Editing an antibody Fv against a DUF1059 protein

The target was the DUF1059 domain-containing protein from Paraburkholderia: MTRKYIDCREFPSETNCTVALSADSDGELLEAAVQHAVSVHKHADSPELREQLKTLFHEGTPPVEARHA

The starting Fv, with heavy (HC) and light (LC) chains each numbered sequentially: VH: QVQLQQSGPRLVRPSQTLSLTCAISGDSVSSTSVAWSWIRQSPSRGLEWLGRTYYHSKWYNDYAVSVKSRITVNPDTSRNQFTLQLNSVTPEDTALYYCARETPGGETPVLGILDYWGQGTLVTVSS VL: QSALTQPASVSGSPGQSITISCTGTSSRIRRLNDVNWYQQHPDKAPKVLLYEDSKRASGVSSRFSGSKSGNTASLTISGLQAEDQADYHCSSLELWLGQVFGGGTKLTVL

Predicted structure:
């Protein structure tokens, strides 16, 4: 079981969201990310959203400062 | 082979609704493996993806943030077509509008590849 | 402004190779996802050339190749031909913004 995270600082948004979510399982992280997308970003929960989110997980913990390419 | 044929008016007054239709041959609007998208192009802003509709047990829509409050994309399974409605248009909505089929690439079901395009419809918004 | 930056124009002579870049702009783009490339001749709809950074669409010549390093994707056209004169657009999928395109590059073949 490998801890993973998703970090909104990596993605442009209207709100300039700085939330990062971490979990020890992909399932927990996905459900948290979907709830965040729906409630904060007003995205519909959809099959396409869920597939896209799964491609954006990183192993480890989010950095203190935002990542840059 | 897939072909997309567009139709709809080319002149729209400000504050009215822009409506376009895209008829599909060689595929089904209810195909579960693809989505059906609208894109527009203007000299000042280039290509802009507007939104899509797709079927996955039920119908879903995804819309670009910039137009989300004004756009609707609807399938019509009986005519095998899909439509764009853009409400409350302004001259900034003047553009060449395209419909396209949107498909995933490899084994991942993540959409994003526009592999078949309609011929384009230039829509002018002016008084 | 486009979230992806392309040069406005590039030029080359028949037989040469040229490269068109596509770079994620500003700190808003932390990671460049899979990039697609489209070719558009005057008065025609765009046509997909490459997808998933480097895979060629059906019927596309092996003269077209793609690569990505860091925050920059590249389209390379080798053995340049007159019919390659067109506009070229890159695109990538953004999580909250949907699909985004570069500003486009006009290729002139001299």
């Amino acid at each position: 079981m490998t801890r993973k995270y998703i970090d909104c600082r990596e993605f442009p948004s209207e709100t300039n969201c700085t939330v990062a979510l971490s979990a020890d399982s992909d399932g927990e992280l996905l459900e948290a990310a979907v709830q965040h997308a729906v409630s904060v970003h007003k995205h519909a929960d959809s099959p396409e959203l869920r597939e896209q989110l799964k491609t954006l997980f990183h192993e480890g913990t989010p950095p203190v400062e935002a990542r840059h390419a | 082979q897939v072909q997309l044929q567009q139709s709809g008016p080319r002149l729209v007054r400000p504050s009215q609704t822009l409506s376009l239709t895209c008829a599909i041959s060689g595929d089904s609007v209810s195909s579960t493996s693809v989505a059906w998208s609208w894109i527009r192009q203007s000299p000042s802003r280039g290509l802009e993806w507007l939104g899509r509709t797709y079927y996955h047990s039920k119908w879903y829509n995804d819309y670009a943030v910039s137009v989300k409050s004004r756009i609707t994309v609807n399938p019509d399974t009986s005519r095998n077509q899909f439509t764009l409605q853009l409400n409350s248009v302004t001259p900034e909505d003047t553009a060449l509008y395209y419909c396209a089929r949107e498909t995933p690439g490899g084994e991942t079901p993540v959409l994003g590849i526009l592999d078949y395009w309609g011929q384009g419809t230039l829509v002018t918004v002016s008084s | 402004q486009s979230a992806l930056t392309q040069p406005a124009s590039v030029s080359g002579s028949p037989g040469q190779s040229i490269t068109i870049s596509c770079t994620g702009t500003s700190s808003r783009i932390r990671r460049l996802n899979d990039v697609n490339w489209y070719q558009q001749h005057p008065d025609k709809a765009p046509k997909v050339l490459l997808y998933e950074d480097s895979k060629r669409a059906s019927g596309v010549s092996s003269r077209f190749s793609g690569s990505k390093s860091g925050n920059t994707a590249s389209l390379t056209i080798s053995g340049l031909q007159a019919e390659d004169q067109a506009d070229y657009h890159c695109s990538s999928l953004e999580l909250w913004l949907g699909q985004v395109f570069g500003g486009g590059t006009k290729l002139t073949v001299l």

All structures and effects here were computed, with each outcome decided by a predicted interface rather than an assay.

In round 1, the predicted outcome of HC Y54F for engagement of the target was a large loss. HC Tyr54, in CDR-H2, had hydrogen-bonded to target Ser46 and the backbone of Glu48 while resting against Glu48. Phenylalanine kept the ring without its hydroxyl, and the Fv could no longer be placed reliably, leaving no new contacts to explain the loss.

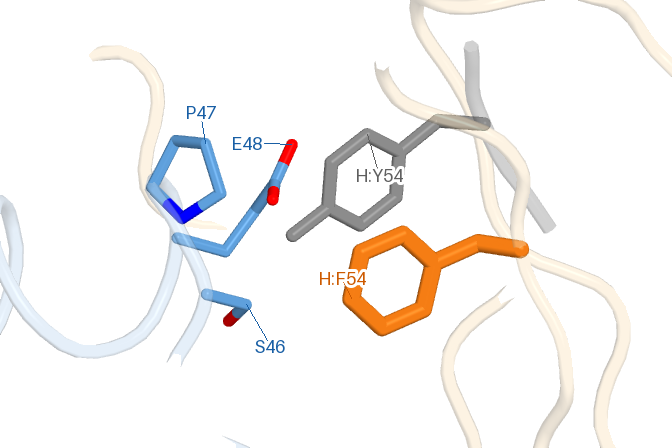
HC Y54F beside target Ser46, Pro47 and Glu48, with the old side chain gray, the new one orange and target residues blue. Throughout, dashed lines are the polar contacts of just the one model drawn; some don't hold up in repeat predictions, and the text doesn't count them.

Round 2 made LC I29V in CDR-L1, and the variant was predicted to bind more loosely. Isoleucine had grazed target Glu10, Pro12 and Ala69, whereas the shorter valine settled against Phe11 and Pro12. The Fv shifted, separating LC Leu95 from target Gln52 and Leu53, which may have outweighed the gains. The starting design remained the parent.

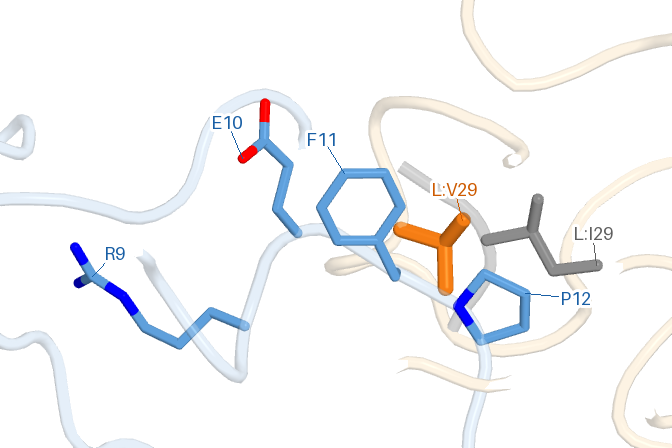
LC I29V beside target Arg9, Glu10, Phe11 and Pro12.

Adding HC H56Y and HC G106E in round 3 made predicted binding tighter, and both were carried forward. HC Tyr56 lay against target Pro47 as histidine had, while HC 106 in CDR-H3 made no lasting contact either way. Elsewhere, HC Arg52 reached target Glu48, HC Thr108 reached target Thr55, and HC Asp62 hydrogen-bonded to target Ser46. A larger aromatic face may have suited the proline, but neither edit was tested alone.

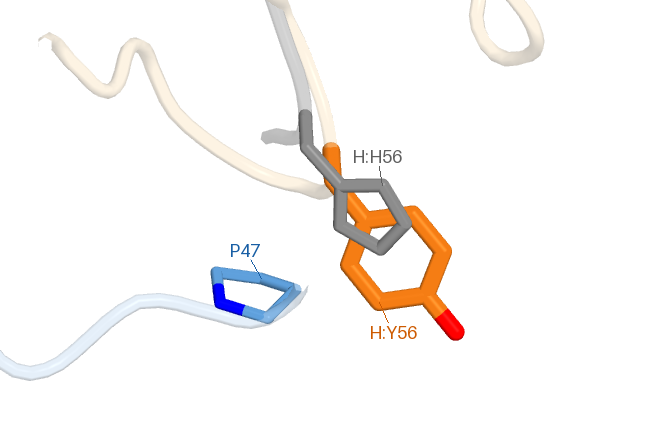
HC H56Y beside target Pro47.

Following HC T108S with LC R28D, R30H and W96Y in round 4, modelled binding was greatly reduced. In the parent, LC Trp96 of CDR-L3 had nestled among target Cys8, Phe11, Ser13, Ala37 and His41, both LC arginines had hydrogen-bonded to target backbone, and HC Thr108 had touched target Thr55. The variant gave no dependable complex. Shrinking the ring and removing the arginine donors were plausible, inseparable causes.

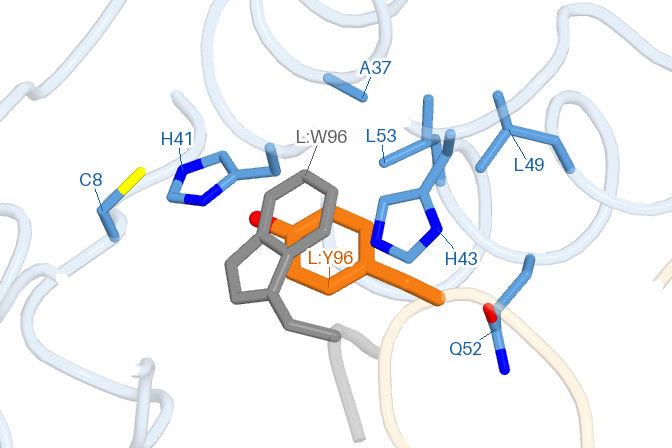
LC W96Y among target residues including Cys8, Ala37, His41 and His43.

Round 5 combined HC E106G and P109K with LC I29V and E94I, leaving predicted affinity about as it was. HC Lys109 met target Glu51 more fully than proline had, and HC 106 still lacked a stable contact. LC Val29 kept target Pro12, while LC Ile94 drew back from it. LC Arg28 gained bonds to the target Phe11 backbone, perhaps offsetting lost HC contacts with target Lys42, Ser46 and Thr55. The parent was retained.

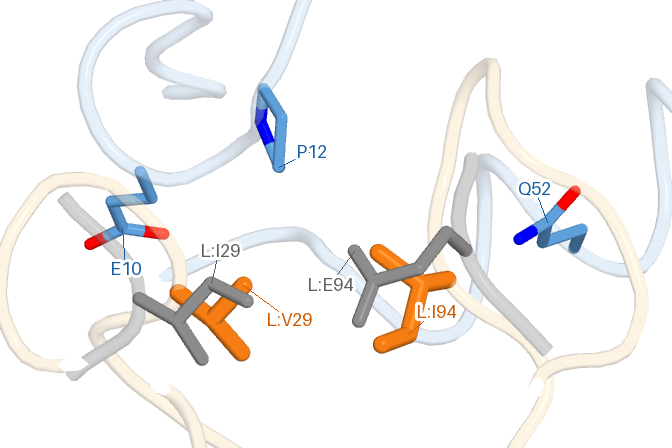
LC I29V and E94I beside target Glu10, Pro12 and Gln52.

Round 6 tried HC Y54F on the current parent, and the variant was predicted to bind more tightly. Here tyrosine had touched target Pro47 and Glu48 and bonded to the Glu48 backbone, but lacked its original bond to Ser46. Phenylalanine lay against target Ser46 and Glu48 without hydrogen bonds. The hydroxyl may have become dispensable after round 3, so that the same edit had opposite effects in two backgrounds. This variant became the parent.

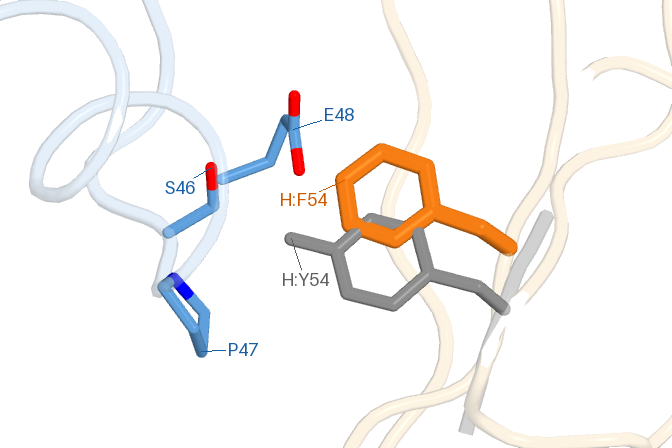
HC Y54F beside target Ser46, Pro47 and Glu48.

In round 7, the computed outcome of LC R28Q for target engagement was a loss. The CDR-L1 arginine had hydrogen-bonded to the backbone of target Cys8 and Cys17 and leaned on Arg9. Glutamine only skimmed that region, probably lacking the reach and multiple donors needed to bridge those backbone carbonyls.

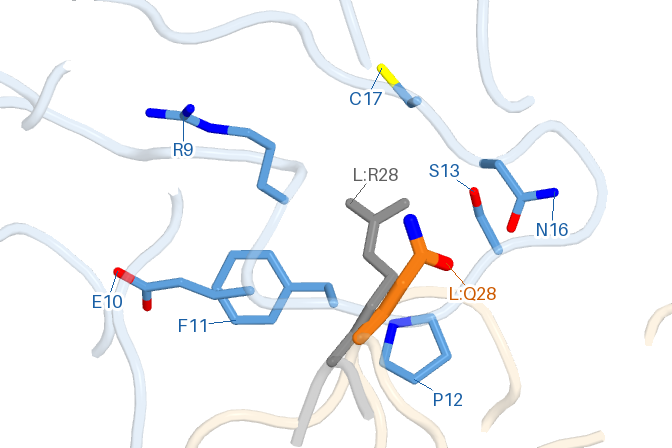
LC R28Q beside target Arg9 through Ser13, Asn16 and Cys17.

With HC Y56S and LC E94I in round 8, the Fv was expected to bind much like the parent, which was kept. HC Ser56 gave up most of the ring's contact with target Pro47, and LC Ile94 loosened from target Pro12. LC Arg28 gained contacts with target Glu10 and Phe11, so either these compensated or the lost packing mattered little.

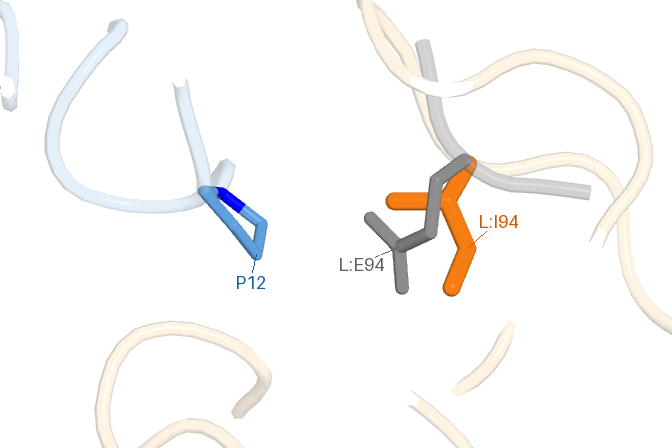
LC E94I beside target Pro12.

Adding LC N33D in round 9 made predicted binding far weaker. Both side chains at this CDR-L1 position merely brushed target Leu56, and the one contact lost was between LC Glu94 and target Pro12. The contacts did not explain so large an effect, though a new negative charge near an acid-rich target may have been costly.

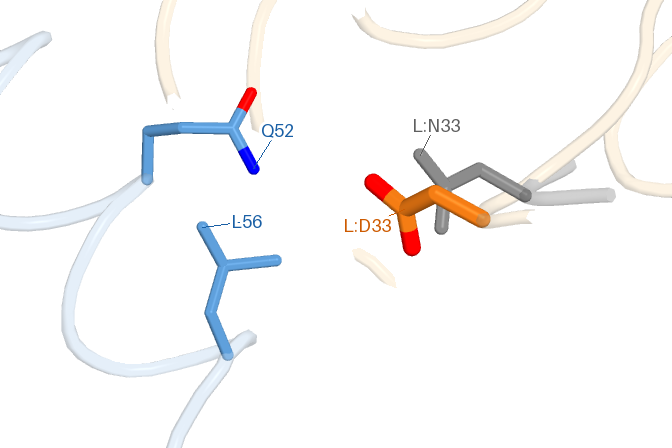
LC N33D beside target Gln52 and Leu56.

Following LC E94Q and Q99I in CDR-L3 in round 10, modelled binding was essentially unaltered, and neither was kept. LC Gln94 eased away from target Pro12, and LC 99 had no consistent contact before or after. LC Arg31 gained bonds to the backbone of target Thr55 and Leu56, while LC Trp96 lost target Cys8. The charge at LC 94 appeared unnecessary.

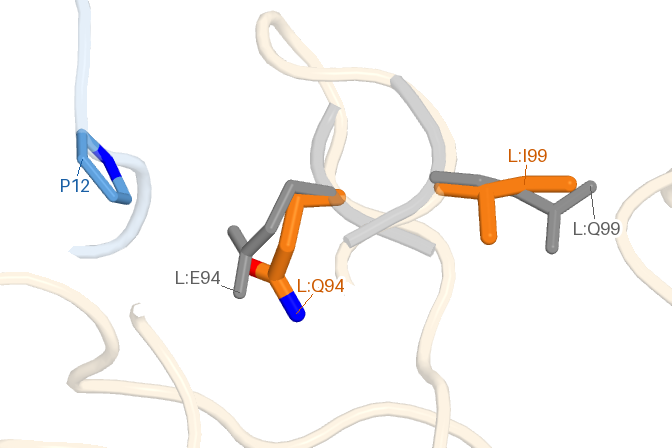
LC E94Q and Q99I with target Pro12.

Round 11 paired HC F54M with LC L95G and sharply weakened predicted affinity. HC Phe54 had rested on target Ser46 and Glu48, and LC Leu95 had covered a largely hydrophobic patch of target Phe11, Gln52, Leu53 and Leu56. No credible arrangement emerged for the variant. Glycine would have uncovered that patch and loosened CDR-L3, although losing the HC ring may also have contributed.

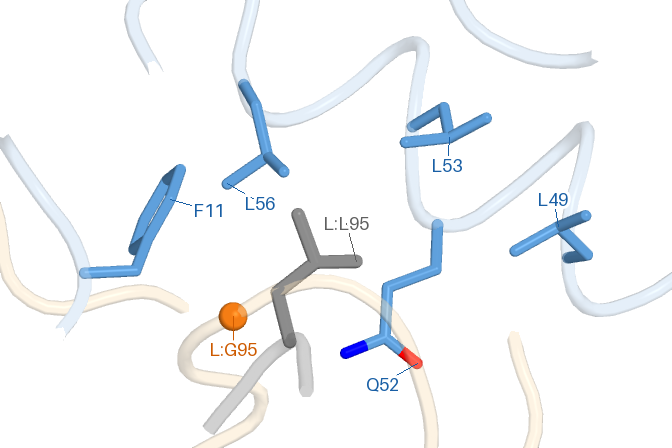
LC L95G among target Phe11, Leu49, Gln52, Leu53 and Leu56.

In round 12, the predicted outcome of HC Y60T and T108Y with LC I29S and W96F was a large loss of engagement. HC Thr60 surrendered tyrosine's packing against target Ser46 and Pro47, and LC Phe96 no longer reached target Cys8 or His43. HC Tyr108 stayed on target Thr55, while LC Ser29 traded target Pro12 for a bond to the Glu10 backbone. Reduced aromatic surface at HC 60 and LC 96 was one likely cost.

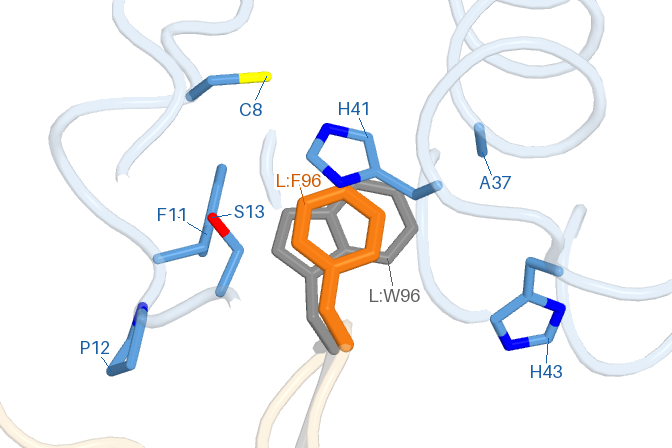
LC W96F among target residues including Cys8, Phe11, His41 and His43.

Round 13 introduced HC V110F with LC R28K, L95I and W96F, and the variant was predicted to bind far more loosely. HC Val110 had sat against target Glu51 and Gln52, while the three LC residues had held the target backbone at Cys8 and Cys17 and the surfaces around Phe11. The new complex was too uncertain to interpret. Each edit preserved charge or hydrophobicity, suggesting that shape mattered too.

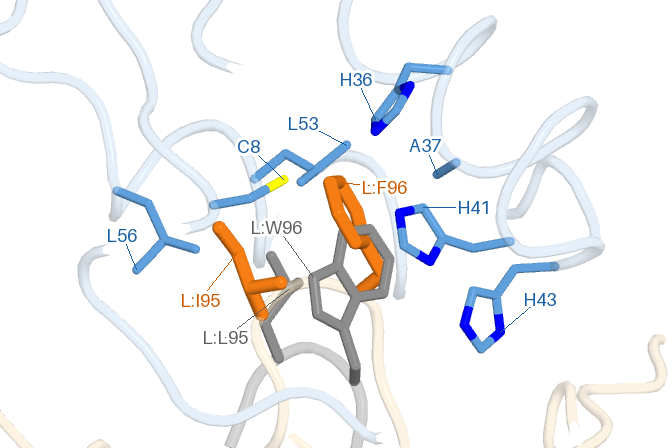
LC W96F and L95I among target residues including Cys8, His41, Leu53 and Leu56.

Adding HC F54Y and LC I29V in round 14 made computed binding weaker. HC Tyr54 recovered hydrogen bonds to target Ser46 and the Glu48 backbone, but LC Val29 left target Pro12 and only grazed Glu10 and the C-terminal tail. The extra bonds did not add up to a better design, and the round 6 parent stood.

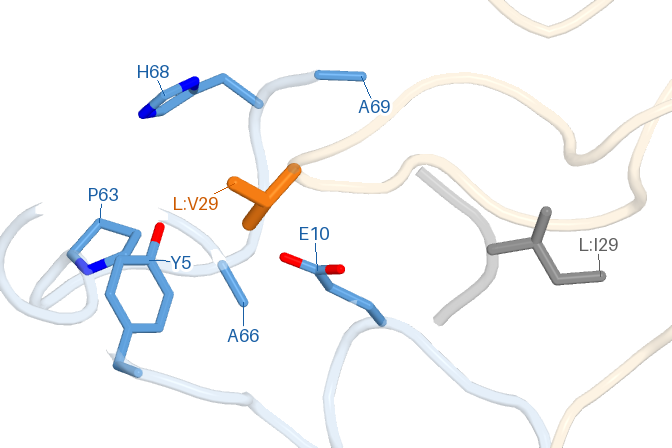
LC I29V, with the old binder laid onto the new pose, near target Glu10, Ala66, His68 and Ala69.

Following LC I29V, A57P, E94M and Q99T in round 15, predicted binding was enhanced, and all four entered the parent. LC Val29 stayed on target Pro12 and LC Met94 eased off it, while LC 57 in CDR-L2 and LC 99 remained without stable contacts. The gains lay elsewhere: LC Ser27 met target His68 and paired backbones with Ala69, and LC Arg28 added target Glu10. CDR-L1 may have become better seated, though no single edit could be credited.

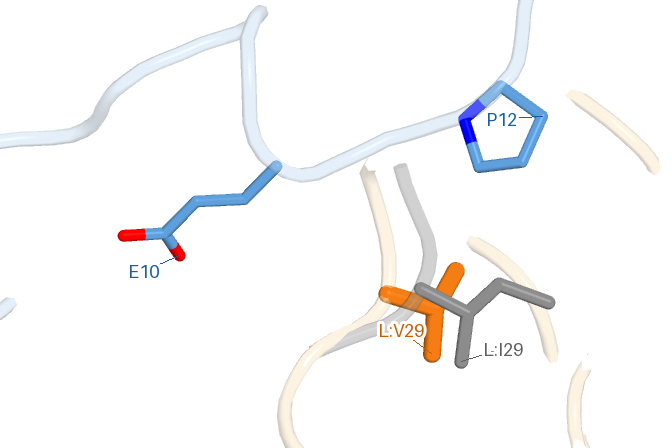
LC I29V beside target Glu10 and Pro12.

Round 16 combined HC L111Y with LC S26Y, R28Y and L95F, and greatly weakened expected affinity. LC Arg28 had bonded to the backbone of target Cys8, Phe11, Asn16 and Cys17, whereas tyrosine simply rested on Glu10. LC Phe95 lost target Gln52, and LC Tyr26 took up target Pro12 as LC Val29 left it. HC Tyr111 preserved leucine's contacts with target Glu48, making the lost arginine network a likelier cause.

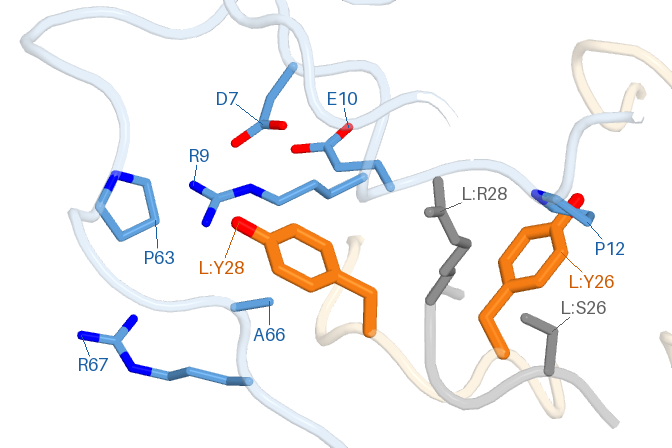
LC R28Y and S26Y near target residues including Arg9, Glu10 and Pro12.

In round 17, the modelled outcome of HC L111Y with LC R28M, V29L and L95V was a large loss of engagement. LC Met28 touched target Pro12 but made none of arginine's hydrogen bonds, LC Leu29 moved from target Pro12 to Ala66, and the shorter LC Val95 missed target Gln52 and Leu53. HC Tyr111 again held target Glu48. A new salt bridge between LC Arg30 and target Glu10 apparently could not compensate.

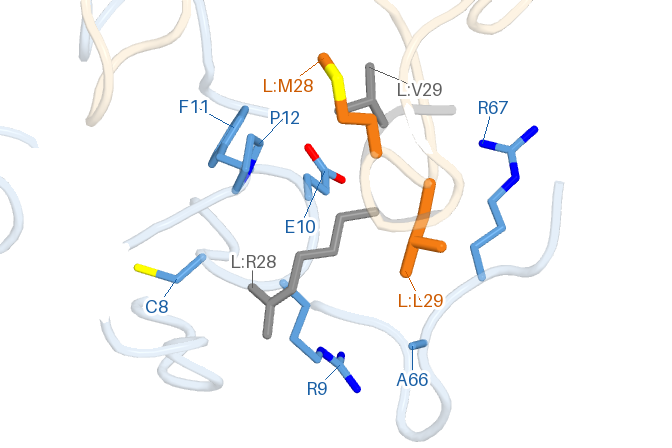
LC R28M and V29L near target Cys8 through Pro12, Ala66 and Arg67.

Round 18 made HC L111D in CDR-H3, and the variant was predicted to bind far more loosely. Leucine had lain against target Glu48 and bonded to it through its own backbone. Aspartate kept neither contact, plausibly because the two carboxylates repelled each other. HC Arg52 formed a salt bridge with target Glu48, but LC Ser27 lost its hold on target His68 and Ala69.

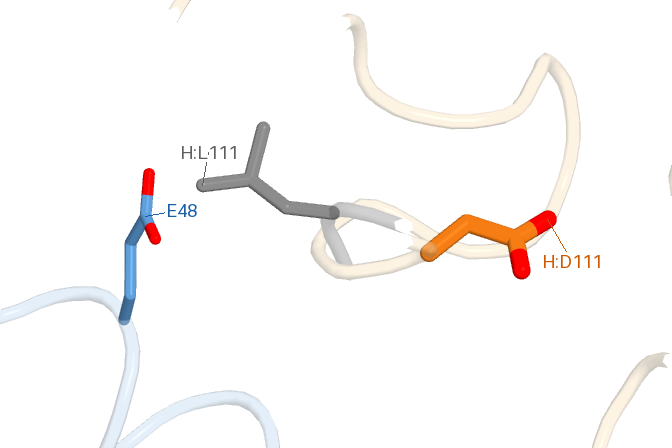
HC L111D beside target Glu48.

The best design overall came from round 15 and was predicted to bind far better than the start. It carried HC Y54F, H56Y and G106E with LC I29V, A57P, E94M and Q99T: VH: QVQLQQSGPRLVRPSQTLSLTCAISGDSVSSTSVAWSWIRQSPSRGLEWLGRTFYYSKWYNDYAVSVKSRITVNPDTSRNQFTLQLNSVTPEDTALYYCARETPGEETPVLGILDYWGQGTLVTVSS VL: QSALTQPASVSGSPGQSITISCTGTSSRVRRLNDVNWYQQHPDKAPKVLLYEDSKRPSGVSSRFSGSKSGNTASLTISGLQAEDQADYHCSSLMLWLGTVFGGGTKLTVL

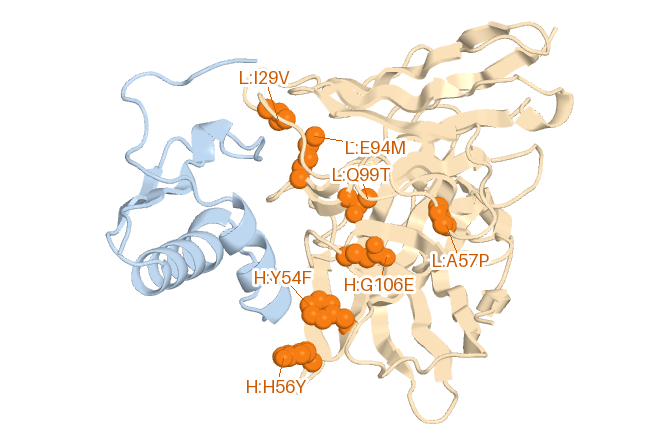
The final complex, with the target pale blue, the binder pale orange and side chains that differ from the start as orange spheres.

The predictions favored a binder built around three LC side chains: arginine at 28, donating hydrogen bonds to the target backbone between Cys8 and Cys17; leucine at 95, covering target Phe11, Gln52, Leu53 and Leu56; and tryptophan at 96, spanning target Cys8, Ser13, Ala37 and His41. Every variant that replaced one fared worse, although LC 95 and 96 were only changed alongside other edits. On the HC side, they favored an uncharged, hydrophobic residue at 111 against target Glu48, and aromatic rings at 54 and 60 over target Ser46 to Glu48, with phenylalanine preferred at 54 only after the round 3 edits.

LC 94 and 99 tolerated varied side chains, and the value of LC Val29 depended on its background. The predictions argued against aspartate at HC 111 or LC 33, and against assuming that a chemically similar residue could stand in for one of the three LC anchors.